# Tuning a minibinder against an Enterococcus acetyltransferase

The target is an acetyltransferase from Enterococcus.

Target sequence: MIRRIAEKEDYPVLQDLWERSVIATHDFLSEEDRKQIKSNLPQAFEQVAVTLWYDYDKLVGFTGTYNGKLEMFFLEPSLRQQGFGSMILTELMKVENIHSVDVNTQNHSALTFYLRRGFEIDFEEAFDDQGRPYPITHLKWPEKG

Starting binder sequence: MTEEEARRFLRSMRQFFRELGDPNPAMVFVVYPVLRQAAEEVGDDEVGREIRALYEQARRIVERLERRRRQ

All structures and binding effects described here are computed predictions, and none has been measured.

## 1. What does V31I do in the binder's second helix?

The candidate ranks lower than the starting design, which remains the template. V31 only grazes the target's I121, and with isoleucine the binder cannot be placed reliably. There may be little room for an extra methyl group.

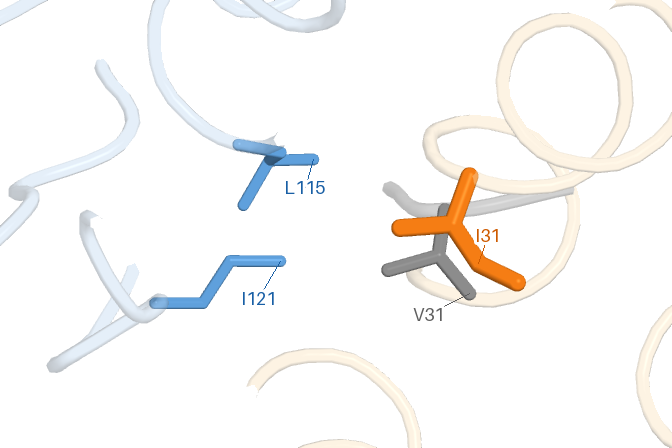
V31I is shown with the old side chain in gray, the new one in orange, and the target's L115 and I121 in blue. Only one of the repeated predictions is pictured each time, with dashes for its possible hydrogen bonds; the text goes by what most predictions agree on, which may be fewer bonds.

## 2. How does R8N fare in the first helix?

Predicted binding is greatly improved, and this candidate becomes the template. R8 holds a positive charge near the target's R117. Neutral asparagine instead hydrogen-bonds to the backbone of target R116 and rests against R117 and G118, while binder V34 gains contact with target H108. Relief from repulsion and the new bond probably both help.

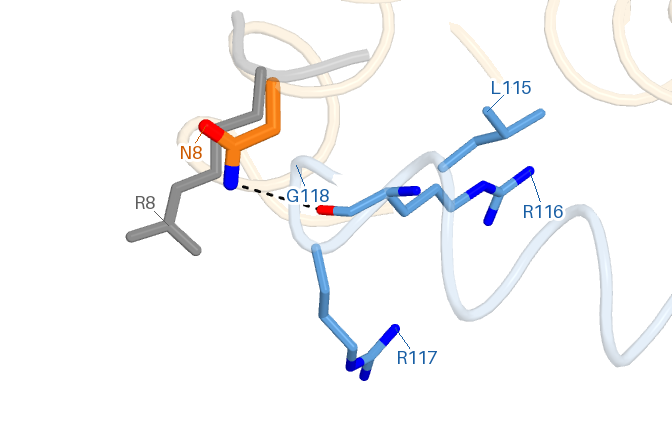
R8N is shown beside the target's L115, R116, R117 and G118.

## 3. What follows from E41Y in the second helix?

The modelled interaction gets much weaker, so E41 stays. The glutamate forms a salt bridge with the target's R116, whereas tyrosine finds no lasting partner and the binder docks differently. The charge pair likely helps hold this helix in place.

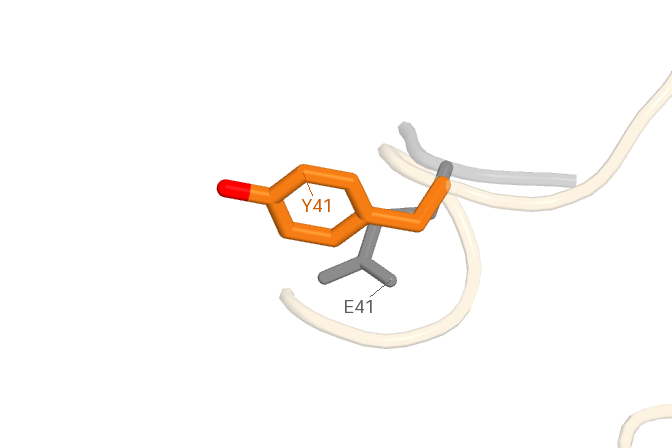
E41Y is shown with the old binder laid onto the new pose.

## 4. What is the effect of F9L in the first helix?

The substitution is computed to be strongly unfavorable and is dropped. F9 lies against the target's L115 and R116, which leucine scarcely reaches. Binder V34 also trades target H108 for L115. A smaller hydrophobic group seems unable to fill the space the ring occupies.

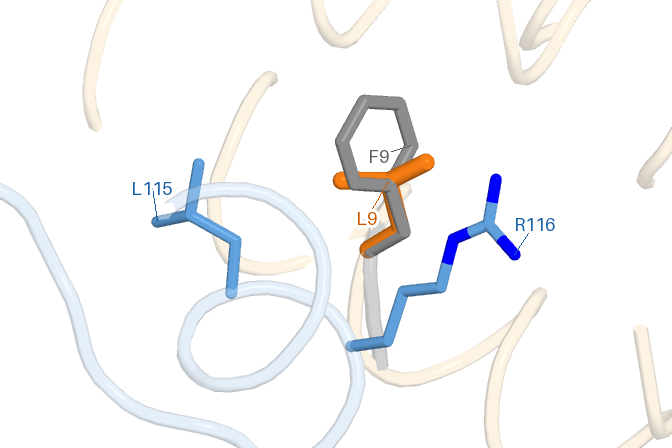
F9L is shown next to the target's L115 and R116.

## 5. How does the second helix respond to A38F?

This candidate ranks far lower, and the template keeps alanine. A38 just brushes the target's R116, and phenylalanine leaves the binder without a dependable placement. A large ring could crowd the gap between the proteins, though no reliable structure confirms this.

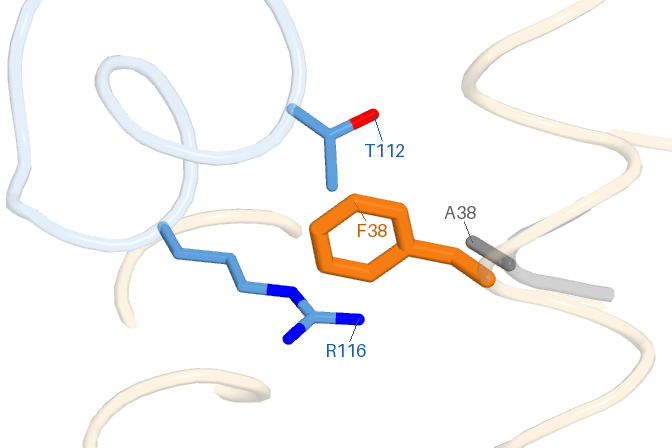
A38F is shown with the target's T112 and R116.

## 6. What happens when F9Y adds a hydroxyl in the first helix?

Predicted binding is sharply reduced, so F9 is retained. Phenylalanine nestles against the target's L115 and R116, but tyrosine yields no trustworthy complex. Taken with F9L, this suggests a snug site that needs a full ring and has no room or partner for a polar tip.

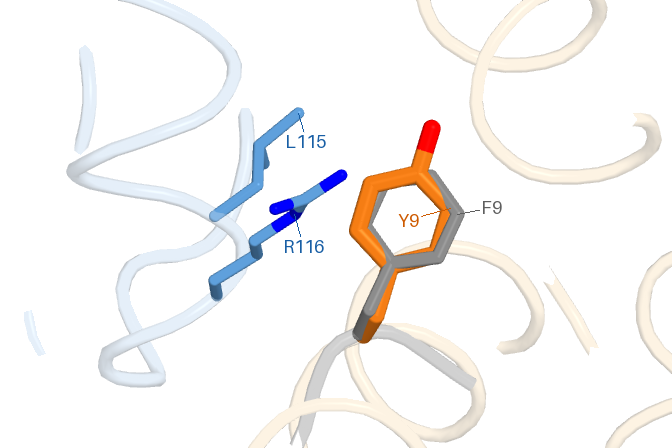
F9Y appears beside the target's L115 and R116.

## 7. What does V30R bring to the second helix?

It is computed to be highly unfavorable and is set aside. V30 sits against the target's T105 and E124, and with arginine the binding geometry becomes uncertain. Although E124 offers an opposite charge, the site probably suits a compact side chain better than a long, charged one.

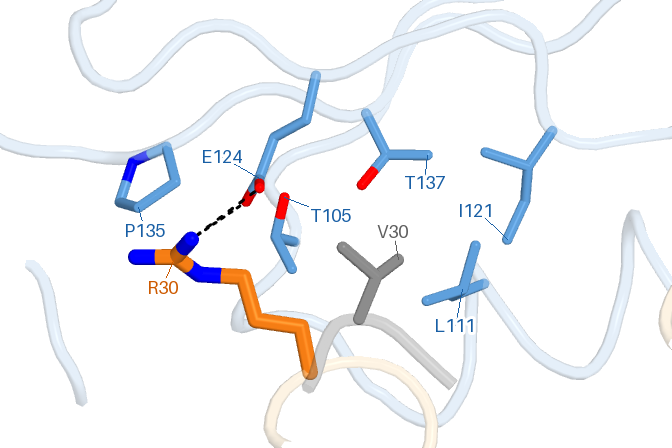
V30R is shown among the target's T105, L111, I121, E124, P135 and T137.

## 8. How does M1D play out at the binder's N-terminus?

The modelled interaction becomes far weaker, and methionine stays. M1 leans on the target's R116, while aspartate holds no consistent contact. The binder shifts, and its V30 loses target T105. Methionine may cover the arginine's hydrocarbon stem in a way a short acid cannot.

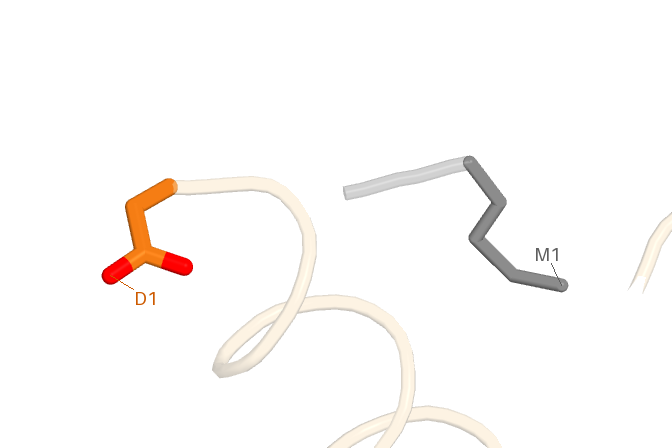
M1D is shown with the old binder superimposed on the new pose.

## 9. What comes of shortening an acid in the first helix with E5D?

The candidate ranks lower and is not carried forward. E5 rests against the target's R116. Aspartate keeps that contact and adds a salt bridge to target R117, so the contacts do not explain the decline.

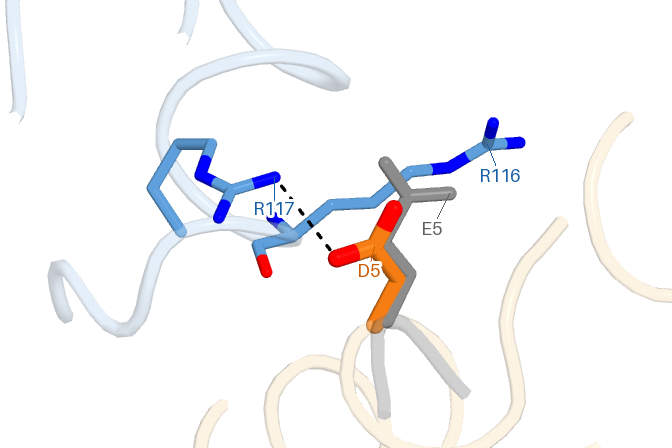
E5D is shown with the target's R116 and R117.

## 10. What does S12A change in the first helix?

Predicted binding is improved, and the substitution joins R8N in the template. Serine's hydrogen bond to the backbone of target F119 gives way to alanine contact with target E120, and binder N8 now also nestles against target R116. Alanine's preference for helices and lower cost of shedding water may outweigh the lost bond.

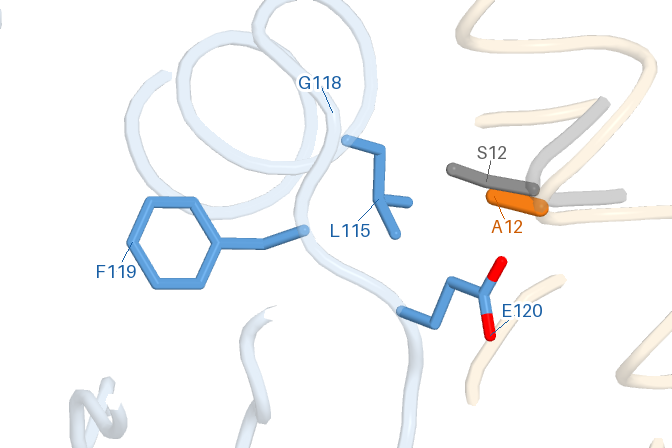
S12A is shown near the target's L115, G118, F119 and E120.

## 11. How does A26S fare in the second helix?

The modelled interaction gets stronger, so the template now carries R8N, S12A and A26S. Neither alanine nor serine makes a persistent contact with the target here, which leaves the gain unexplained.

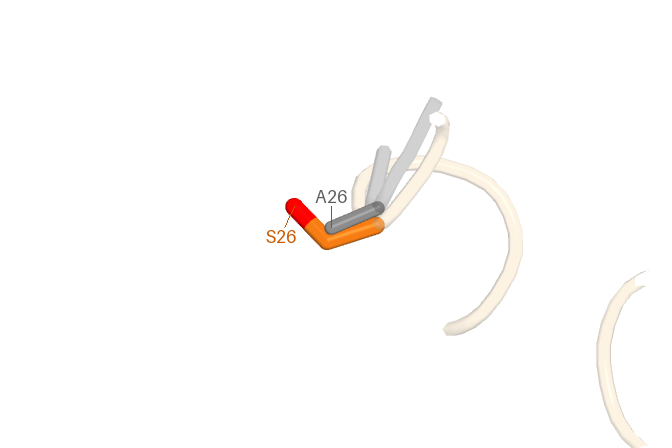
A26S is shown with no target residue close enough to draw.

## 12. What is the result of V34R in the second helix?

This candidate ranks far below the template and is discarded. V34 fits against the target's H108 and L111. With arginine the binder adopts another pose, in which the new side chain forms a salt bridge with target D33 and touches Q36. The original patch appears to prefer a small nonpolar group.

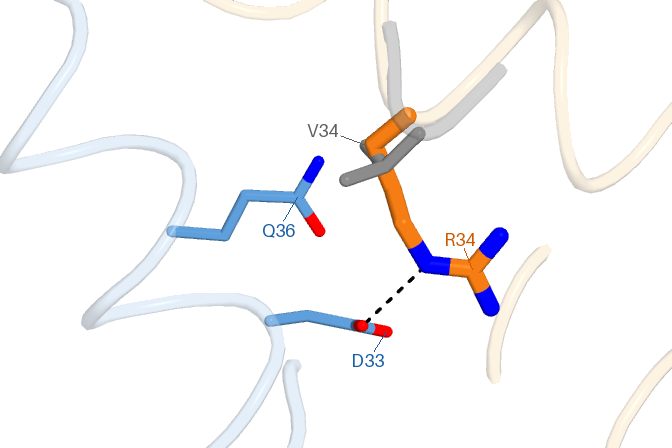
V34R is shown with the target's D33 and Q36, the old binder laid onto the new pose.

## 13. What happens with E5M in the first helix?

Predicted binding is greatly reduced, and E5 remains. In the current template, glutamate both lies along the target's R116 and pairs with the charge of R117. Methionine keeps neither contact, and the binder sits differently. Together with E5D, this suggests that both charge and reach matter.

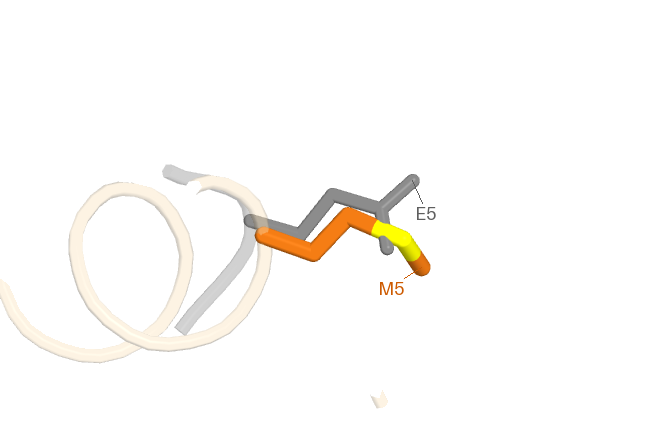
E5M is shown with the old binder overlaid on the new pose.

## 14. How does Q37D affect the second helix?

Predicted binding is essentially unchanged, and the template keeps glutamine. Q37 only skims the target's T112, and aspartate has no regular partner. Binder M27 gains contact with target F123 without evident benefit. Position 37 seems peripheral to the interface.

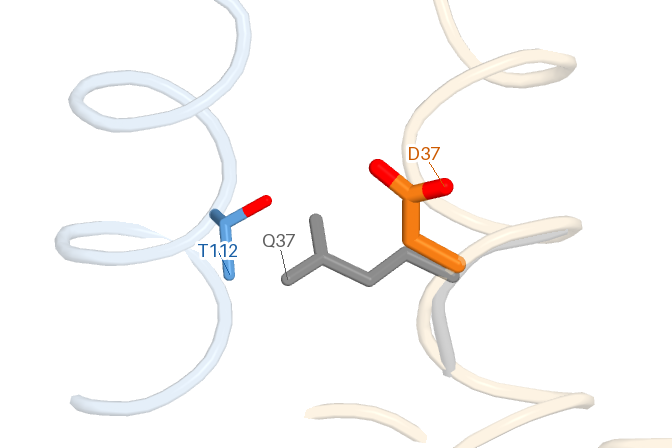
Q37D is shown beside the target's T112.

## 15. What does N24S do in the loop before the second helix?

The substitution is computed to be very unfavorable, so N24 is kept. Neither residue engages the target consistently, and the contacts offer no explanation. Asparagine might shape the binder's own turn into the helix, but that is conjecture.

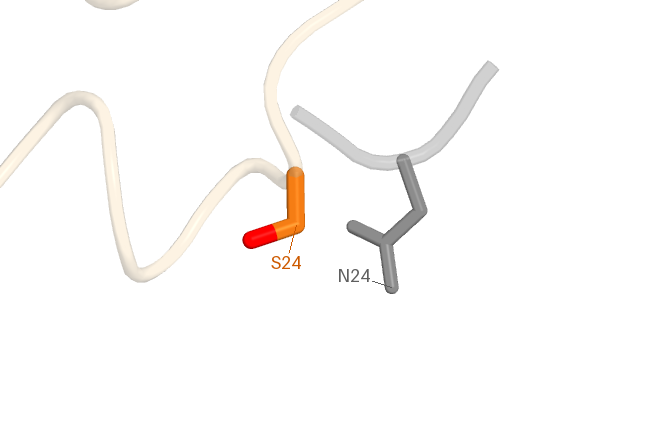
N24S is shown with the old binder laid over the new pose.

## 16. What follows from L20F in the same loop?

The candidate ranks about level with the template, which stays as it is. L20 has no stable contact with the target, and phenylalanine reaches only the fringe of target I121 and D122. Such a glancing touch probably buries too little surface to matter.

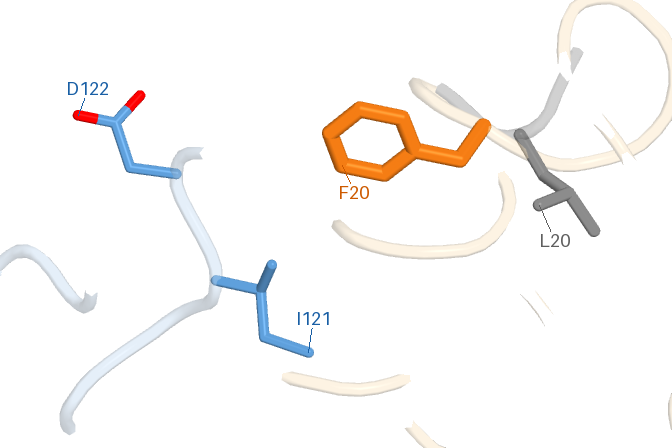
L20F is shown near the target's I121 and D122.

## 17. How does P33T fare within the second helix?

The modelled interaction gets much weaker, and proline stays. Both residues meet the target's H108, but other contacts rearrange. Binder F16, V30 and V34 lose target I121, E124 and H108, respectively, while binder S26 gains a hydrogen bond to E124 and binder M27 reaches I121. Proline may give the helix a shape that seats several nonpolar side chains at once.

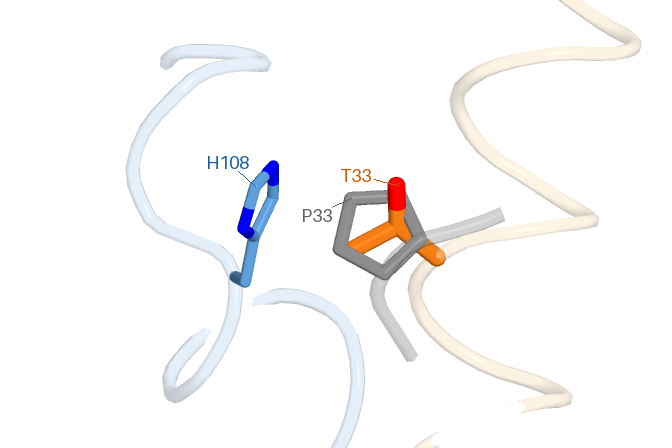
P33T is shown against the target's H108.

## 18. What is the effect of E41W in the second helix?

Predicted binding is reduced, and the template retains glutamate. The salt bridge to the target's R116 disappears, tryptophan settles on no target residue, and the binding pose changes. As with tyrosine, an aromatic surface appears to be a poor replacement for the negative charge.

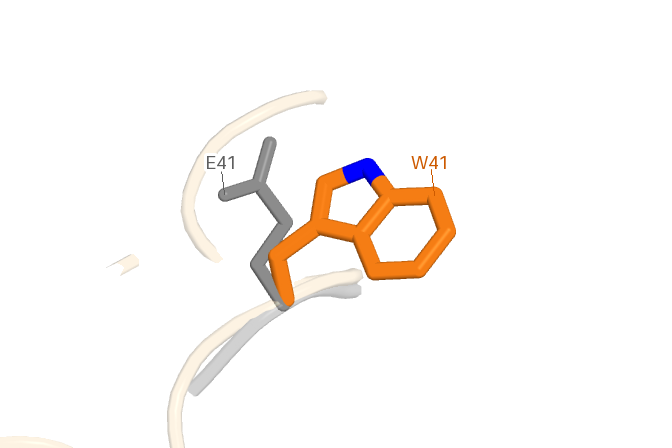
E41W is shown with the old binder superimposed on the new pose.

## 19. What does R11Y do in the first helix?

The candidate ranks much lower and is not adopted. R11 forms a salt bridge with the target's E120. Tyrosine instead lies against target F28 as the binder shifts. The charge pair probably helps align the first helix with the target's strand.

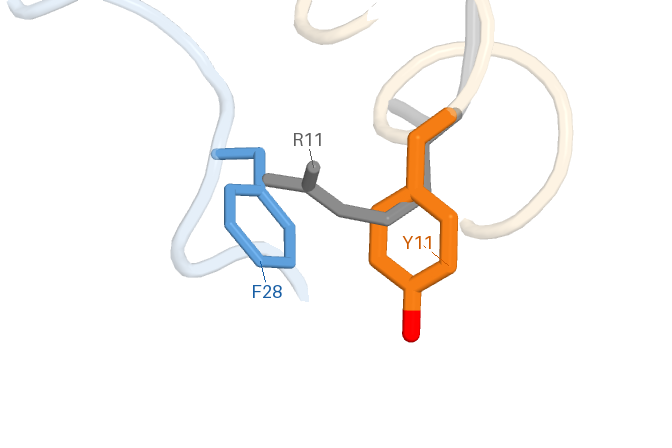
R11Y is shown with the target's F28, the old binder laid onto the new pose.

## Which design comes out on top?

The best design carries R8N, S12A and A26S. It ranks far higher than the starting binder, and its interface is predicted with confidence.

Final binder sequence: MTEEEARNFLRAMRQFFRELGDPNPSMVFVVYPVLRQAAEEVGDDEVGREIRALYEQARRIVERLERRRRQ

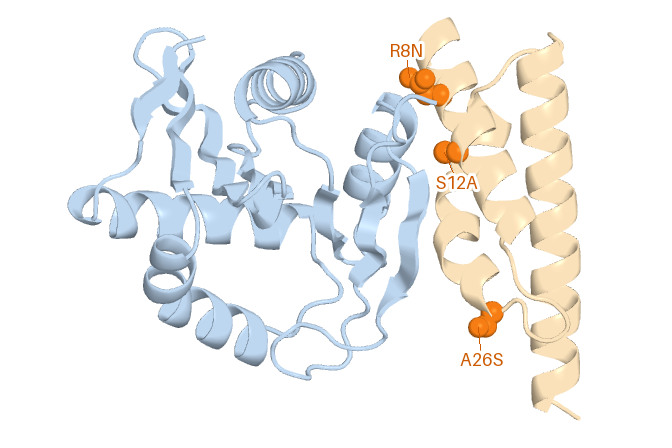
The final complex is shown with the target in pale blue, the binder in pale orange, and the side chains from R8N, S12A and A26S as orange spheres.

## What does this target want from a binder?

The predictions favor charges that complement the target's R116, R117 and E120. On the binder, that means glutamate at 41 for R116, glutamate at 5 for R117 and arginine at 11 for E120. At position 8, a neutral asparagine that bonds to the target backbone is much preferred to arginine.

They also favor closely fitted nonpolar side chains. Binder M1 and F9 cover the target's R116, with F9 also meeting L115. Compact V30 lies against target T105 and E124, P33 against H108, and V34 against H108 and L111. Binder M13, Q15, F16 and M27 complete the interface, but their preferences are untested. Alanine is favored at 12, as are asparagine at 24 and serine at 26, although those last two lack a lasting target contact.

The predictions argue against a positive charge at binder position 8, added bulk at 31 or 38, arginine at 30 or 34, and aromatic rings in place of the salt bridges at 11 and 41. Even close relatives, such as tyrosine for F9 or aspartate for E5, reduce predicted binding.